Side-chain replacements in a nanobody against haloacid dehalogenase

The target is haloacid dehalogenase from Pseudomonas.

Target sequence: MKTLILDAFGTLIEKRPRRTNPYTSLADAAGVEMRLPFLTRNEPISVLANELNVGFLAPYLERQIKTEIDSFLLYSDVQRTLLEWRGLGFQIAVCSNLAFEYCSAVRGLLPMVNHFIFSCEIGAAKPDPEIYATTCRVLKCRPRDALFIGDSKRADYDGPRAFGIKARLINRGQGELLAHCFPGNC

Starting nanobody, numbered sequentially along the chain: EVQLQASGGGLVQAGGSLRLSCAASGRTSEIVRTAWFRQAPGKEREFVTAINFNIDVGSYTDSVKGRFTISRDNAKNTVYLEMNSLKPEDTAVYYCATAVEYKDGYIWDESEYDYWGQGTQVTVSS

Modelled complex:
Amino acid sequence: MKTLILDAFGTLIEKRPRRTNPYTSLADAAGVEMRLPFLTRNEPISVLANELNVGFLAPYLERQIKTEIDSFLLYSDVQRTLLEWRGLGFQIAVCSNLAFEYCSAVRGLLPMVNHFIFSCEIGAAKPDPEIYATTCRVLKCRPRDALFIGDSKRADYDGPRAFGIKARLINRGQGELLAHCFPGNC
Amino acid sequence: EVQLQASGGGLVQAGGSLRLSCAASGRTSEIVRTAWFRQAPGKEREFVTAINFNIDVGSYTDSVKGRFTISRDNAKNTVYLEMNSLKPEDTAVYYCATAVEYKDGYIWDESEYDYWGQGTQVTVSS
Repeated sequence: MKTLILDAFGTLIEKRPRRTNPYTSLADAAGVEMRLPFLTRNEPISVLANELNVGFLAPYLERQIKTEIDSFLLYSDVQRTLLEWRGLGFQIAVCSNLAFEYCSAVRGLLPMVNHFIFSCEIGAAKPDPEIYATTCRVLKCRPRDALFIGDSKRADYDGPRAFGIKARLINRGQGELLAHCFPGNC
Repeated sequence: EVQLQASGGGLVQAGGSLRLSCAASGRTSEIVRTAWFRQAPGKEREFVTAINFNIDVGSYTDSVKGRFTISRDNAKNTVYLEMNSLKPEDTAVYYCATAVEYKDGYIWDESEYDYWGQGTQVTVSS
């Protein structure tokens, strides 16, 4: 097994109680039921807001996005552990359900990651099989040769397993580290 | 650590109006949404409306759109529900509820809300 696929928030980047959620606010203003479809669009929130006739909100929502981005912080073990895994010859990817504006920020935090697969860039979100298929294609690996690590049972454990990718949940809330999730000790 | 006091219910004839209030105290600066739910006799509690505090926009269930308006007064830490053109089917106990963080569920799910007020009775006679 030479390929590791990692979730971003709650796995590599700290997940905190959300006092703002710009894409949820867009959904609320537009009267749509949930924000997940927005996370499969490769367009800024201003374009989506204009399509929904709430374009007047765009500057405010964009300021909230910037404030969120400025607060992103890796868990303390991430840089050291990912560098160690790269030194052992593993290919590392990030697979995340992520809106347009956050993508460059996540890439900037993780220069040691080989590939990024973001739902907005792919047009499909976890647990849709298409995102796992695209991930394996980008990584040039068979599903059975990869391990998926993340904090969401549905998106990072059940979804990958249904596609044939081995999976391991990480519980940062209970103090688990990335090293605890690595089966290479076997 | 948010306490909610719902008030303003009463008896009104069909076609009439009422204004409900949901006064919040405690850690009110953390509130991101306030919603109204209602429970008619013999029925399950259902979502009526909510206001998103970041954008001051109300969302409404279809049966109340155009008749009900949700608003807030941040200085008084109070959310209002203005109910117009009331119908007998609006008869219910009305509950306000608050969320102190955005979660990934639906706005109408009770699990999205962290704190709940006591109900206030609204009765609409024909």

All structures here are predicted, and every binding outcome is computed from them rather than measured.

Would you keep or drop the variant with Ile107Arg in the nanobody's CDR3?

Result: Keep it; predicted binding improves. Isoleucine only grazes target Asp28, whereas arginine forms a salt bridge with it and hydrogen-bonds to the backbone of target Val32. A long, positive side chain seems to suit this acidic spot. This variant becomes the parent, the design on which further replacements are made.

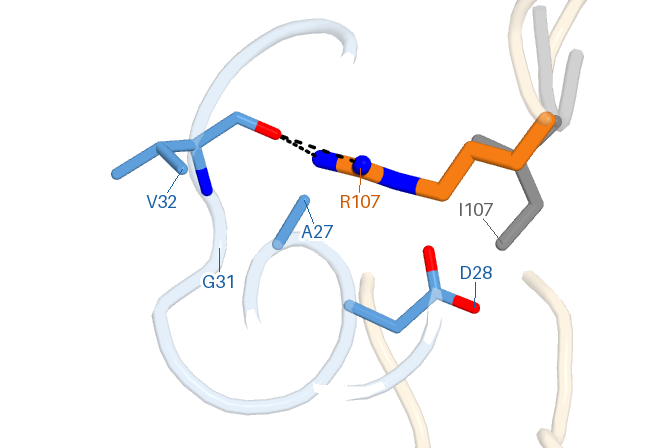
Ile107Arg near target Asp28 and Val32, with the old side chain gray, the new one orange and target residues blue. In every panel, a dashed line is a polar contact in that particular model; the text follows the consensus of the predictions, so the two can differ.

What is the net effect of Tyr102Trp, in CDR3?

Result: A net gain in predicted binding. Both rings lie against target Arg18 through Asn21 and Thr24, and both residues share a backbone hydrogen bond with Arg18. Tryptophan adds a bond to the target's Arg19 backbone, as does binder Asn54, which may outweigh binder Ile55 losing touch with target Leu57. The parent now carries Tyr102Trp/Ile107Arg.

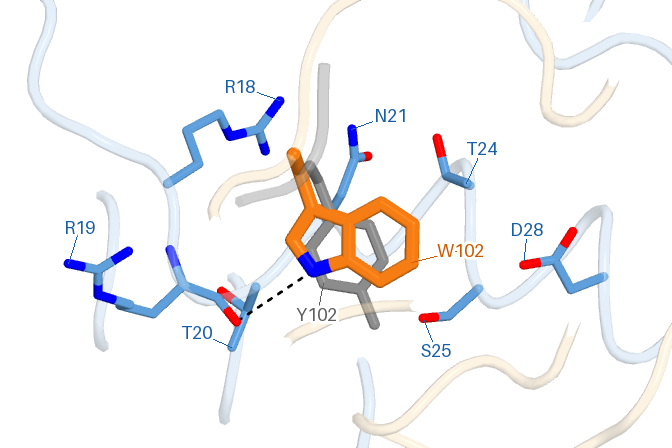
Tyr102Trp beside target Arg18 through Asn21 and Thr24.

What does Asn52Glu, in CDR2, do to affinity?

Result: It sharply lowers predicted affinity. Asparagine hydrogen-bonds to target Ser25 and Asp28, but the variant cannot be placed reliably on the target. A longer, negative side chain beside Asp28 is a plausible cause. The parent keeps Asn52.

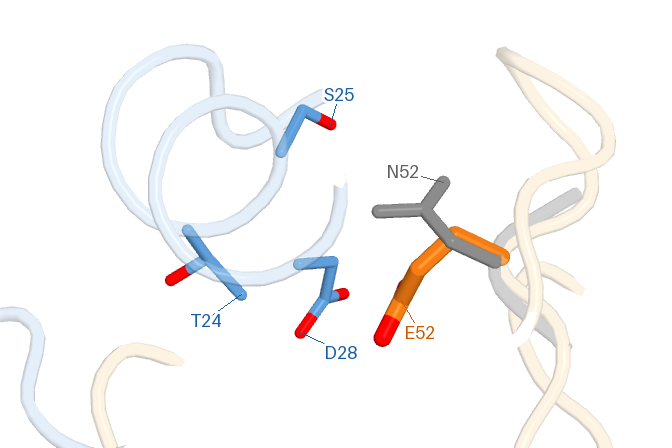
Asn52Glu overlaid on the parent's pose, with target Thr24, Ser25 and Asp28.

Does Ile55Leu, in CDR2, improve binding, or is it a liability?

Result: It is a predicted liability. Isoleucine rests against target Ser25, Ala29 and Tyr60. Leucine trades Ala29 for target Leu57, while binder Val57 picks up Ala29. Both side chains are hydrophobic, so the difference probably lies in how their branching fits this helical surface. Ile55 stays.

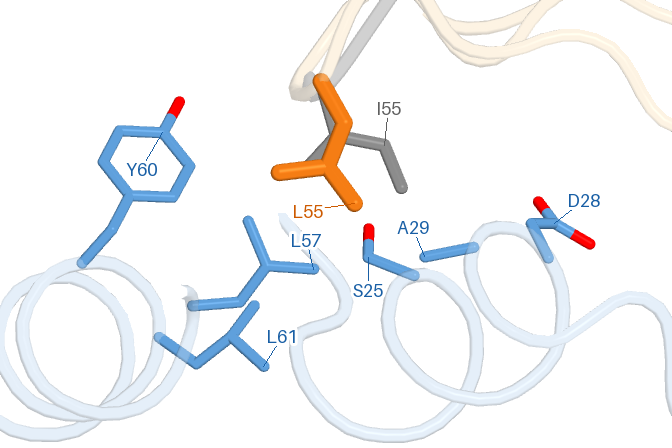
Ile55Leu among target Ser25, Ala29, Leu57 and Tyr60.

Could you say whether Arg107Gln, in CDR3, is a favorable change?

Result: No, it is predicted to be unfavorable. Neutral glutamine only brushes target Asp28, giving up arginine's salt bridge and hydrogen bond. Binder Asp104 also loses its salt bridge to target Arg35, and binder Tyr106 its contact with target Met34, suggesting a wider loosening of the loop. Arg107 stays.

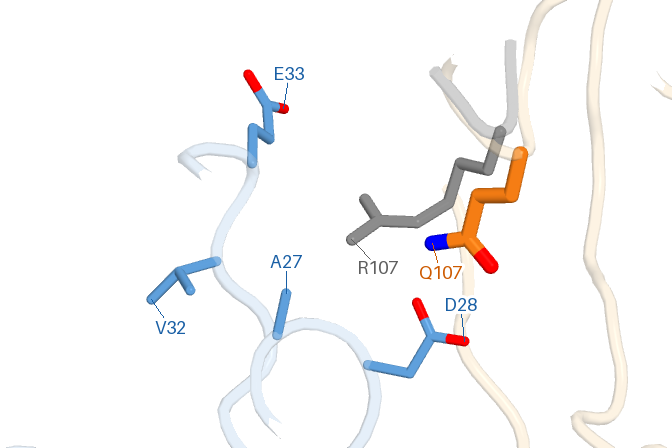
Arg107Gln near target Asp28 and Val32.

Would you keep or drop the Tyr106Arg variant, in CDR3?

Result: Either way; predicted binding hardly shifts. Tyrosine leans on target Met34. Arginine preserves that contact and adds packing and a salt bridge with target Glu33. The new pairing may only repay the cost of taking two charges out of water. The parent retains Tyr106.

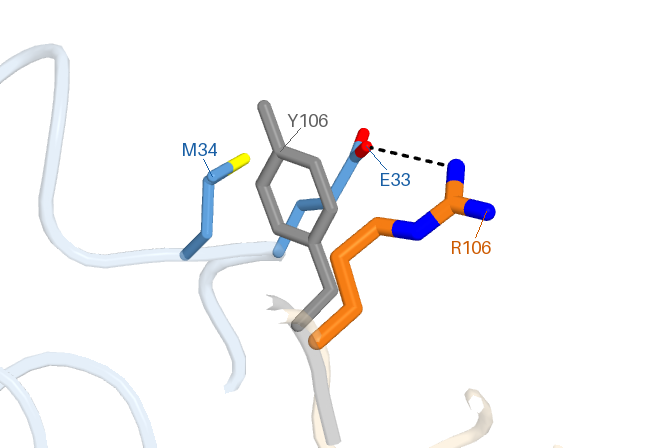
Tyr106Arg with target Glu33 and Met34.

What is the net effect of giving the parent Ile55Ser, in CDR2?

Result: A large net loss in predicted binding. No dependable arrangement of the complex emerges. Serine is probably too small and polar to cover target Ser25, Ala29 and Tyr60 as isoleucine does, and the variant is dropped.

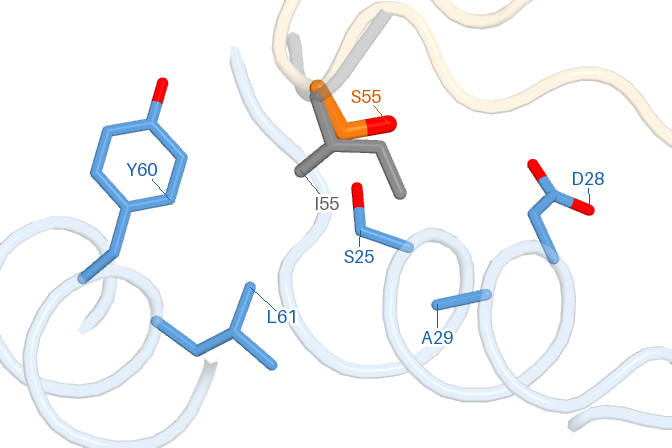
Ile55Ser overlaid on the parent's pose, with target Ser25, Ala29 and Tyr60.

What does Val32Phe, in the binder's CDR1, do to affinity?

Result: It greatly lowers expected affinity. Valine sits against target Arg19, while the variant's position on the target is uncertain. The ring may be too bulky for the space, and the parent keeps valine.

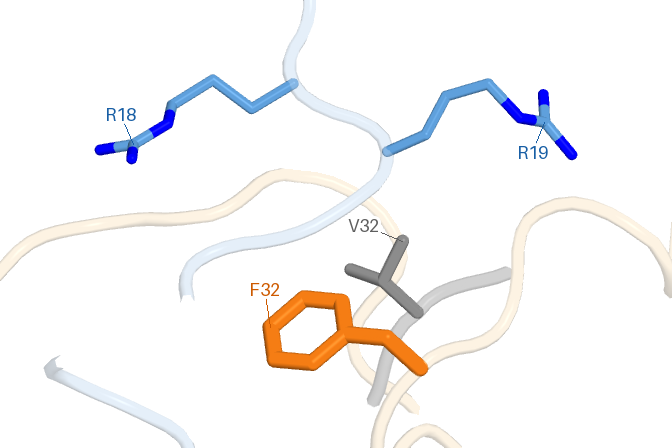
Binder Val32Phe beside target Arg18 and Arg19.

Does Asp104Asn, in CDR3, improve binding, or is it a liability?

Result: Neither; it is predicted to be about neutral. Aspartate holds target Arg35 through a salt bridge and a backbone hydrogen bond. Asparagine loses the charge but still hydrogen-bonds to Arg35, so a polar link appears sufficient. The parent is unchanged.

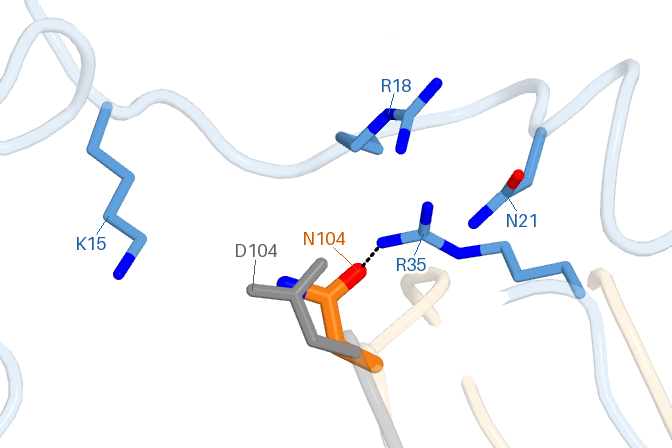
Asp104Asn near target Lys15, Arg18, Asn21 and Arg35.

Is Arg107Ala, in CDR3, a favorable change for binding?

Result: No, it is computed to be strongly unfavorable. Alanine makes no lasting contact with the target, apparently being too short to reach its Asp28 or Val32. A new contact between binder Tyr106 and target Glu33 does not compensate, and arginine remains.

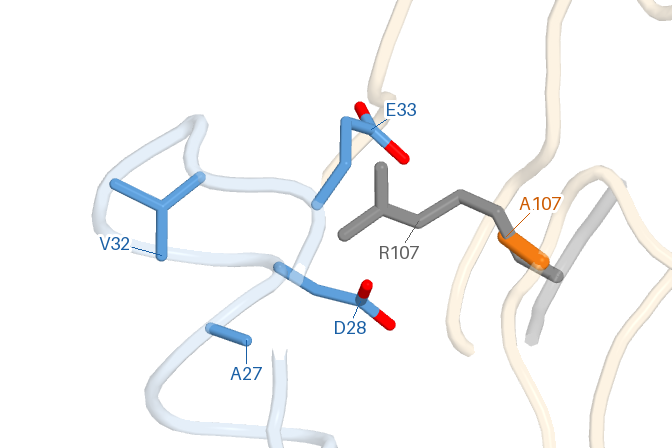
Arg107Ala near target Asp28, Val32 and Glu33.

Would you keep or drop Arg107Phe, at the same position?

Result: Drop it; predicted binding suffers badly. The ring lies against target Asp28 but cannot pair with its charge. Binder Glu30, Val32 and Asn54 also lose contacts with target Arg19, although Asn54 and Ile55 gain others. Bulk seems no substitute for arginine's charge.

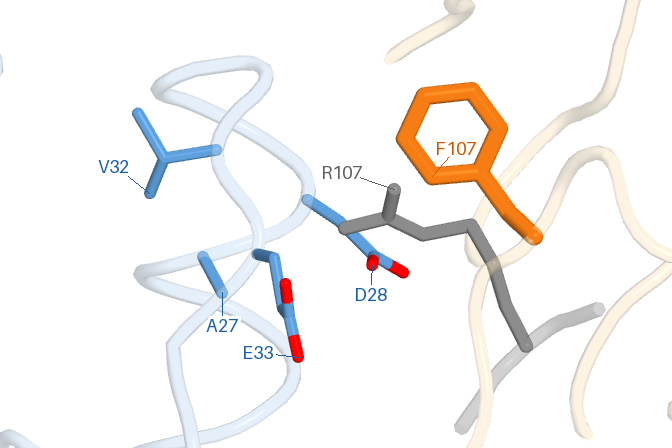
Arg107Phe with target Ala27, Asp28, Val32 and Glu33.

What is the net effect of Asp104Tyr, in CDR3?

Result: A net loss in modelled binding. Tyrosine settles against target Lys15 and gives up both of aspartate's links to target Arg35. Since asparagine is tolerated, losing the polar link altogether is a likelier cause than losing the charge. Asp104 stays.

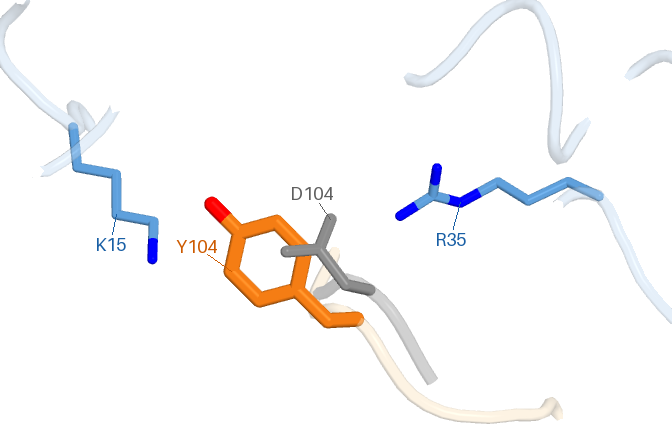
Asp104Tyr with target Lys15 and Arg35.

What does Val32Thr, in the binder's CDR1, do to affinity?

Result: It lowers predicted affinity. Threonine touches target Arg19 as valine does, but two hydrogen bonds to the target's backbone disappear: binder Asn54 to Arg19, and binder Arg107 to target Val32. Exchanging a methyl for a hydroxyl may subtly shift the fit. The parent keeps valine.

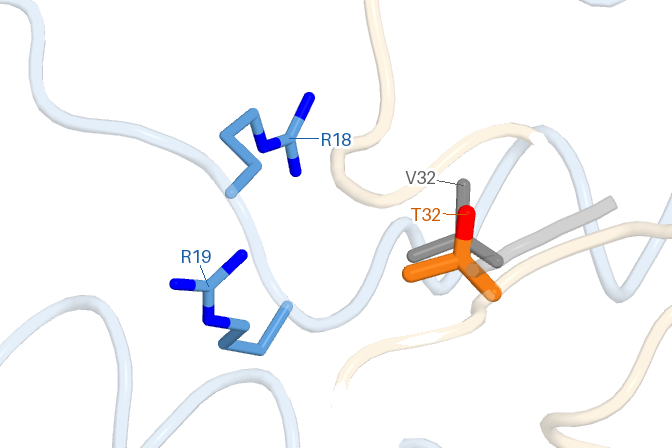
Binder Val32Thr beside target Arg18 and Arg19.

Does Asp104Glu, in CDR3, improve binding, or is it a liability?

Result: Neither; computed binding holds about steady. Glutamate reproduces both the salt bridge and the backbone hydrogen bond with target Arg35, so its extra length seems easily accommodated. It is not carried forward.

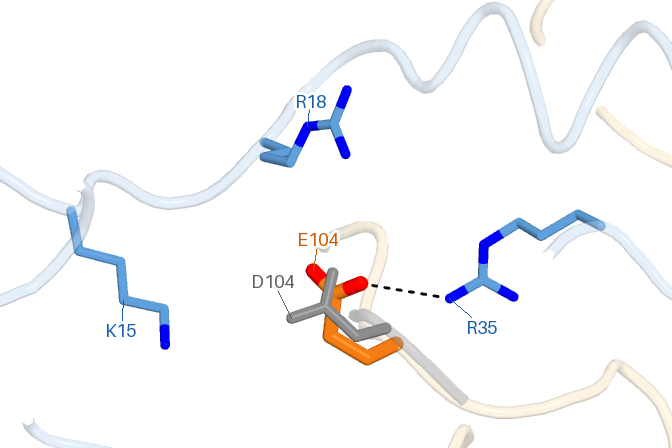
Asp104Glu near target Lys15, Arg18 and Arg35.

Could you say whether Trp102Asp, in CDR3, is favorable?

Result: No, it is predicted to be very unfavorable. Aspartate hydrogen-bonds to the backbone of target Arg18, Arg19 and Asn21, but lacks tryptophan's packing against the two arginines. Binder Glu30 and Asn54 also let go of Arg19, though new contacts form elsewhere. A broad aromatic surface probably matters more here than added polar bonds, and Trp102 stays.

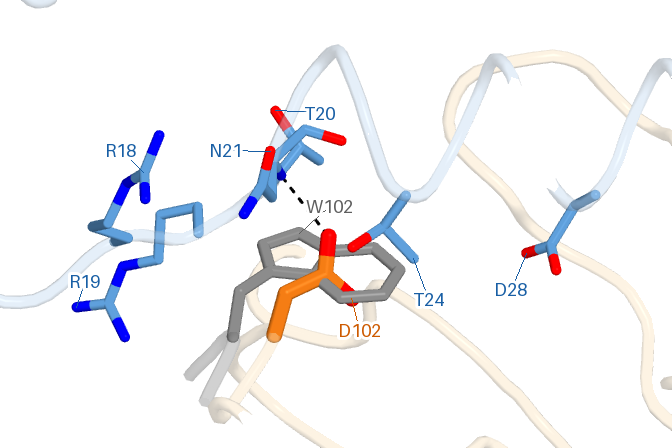
Trp102Asp beside target Arg18 through Asn21 and Thr24.

Would you keep or drop the Ser59Gln variant, in CDR2?

Result: Either way; expected binding is about the same. Serine just skims target Asp28, while the longer glutamine rests against it, and binder Arg107 loses its hydrogen bond to target Val32. These changes may cancel, or both may be minor. The parent keeps Ser59.

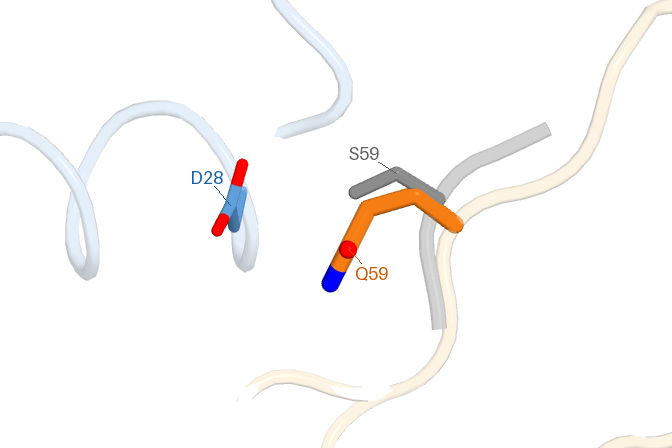
Ser59Gln beside target Asp28.

The best design overall is Tyr102Trp/Ile107Arg, which has a confidently modelled interface and is predicted to bind far better than the starting nanobody.

Final sequence: EVQLQASGGGLVQAGGSLRLSCAASGRTSEIVRTAWFRQAPGKEREFVTAINFNIDVGSYTDSVKGRFTISRDNAKNTVYLEMNSLKPEDTAVYYCATAVEWKDGYRWDESEYDYWGQGTQVTVSS

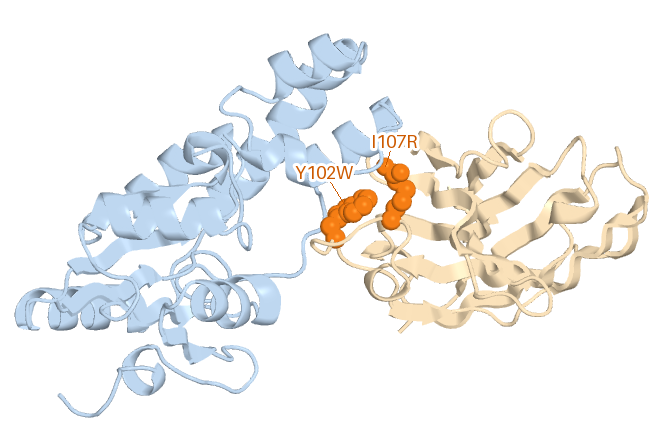
The whole final complex, with the target pale blue, the binder pale orange and the Tyr102Trp/Ile107Arg side chains as orange spheres.

Against this target, the predictions favor a large aromatic residue at binder position 102, with tryptophan the best tried, to cover the target's Arg18 to Asn21 loop. They also favor arginine at binder position 107, which joins binder Arg33 and Asn52 around target Asp28. Supporting these are hydrophobic side chains of a particular shape: binder Ile55 against target Ser25, Ala29 and Tyr60, and binder Val32 against target Arg19.

There is more freedom at binder position 104, where aspartate, glutamate and asparagine all maintain a polar link to target Arg35. Arginine at binder position 106 and glutamine at 59 are tolerated, but their added contacts bring no predicted gain. In the binder, the predictions disfavor uncharged residues at 107, glutamate at 52, aspartate at 102, tyrosine at 104, and even conservative departures from Val32 or Ile55.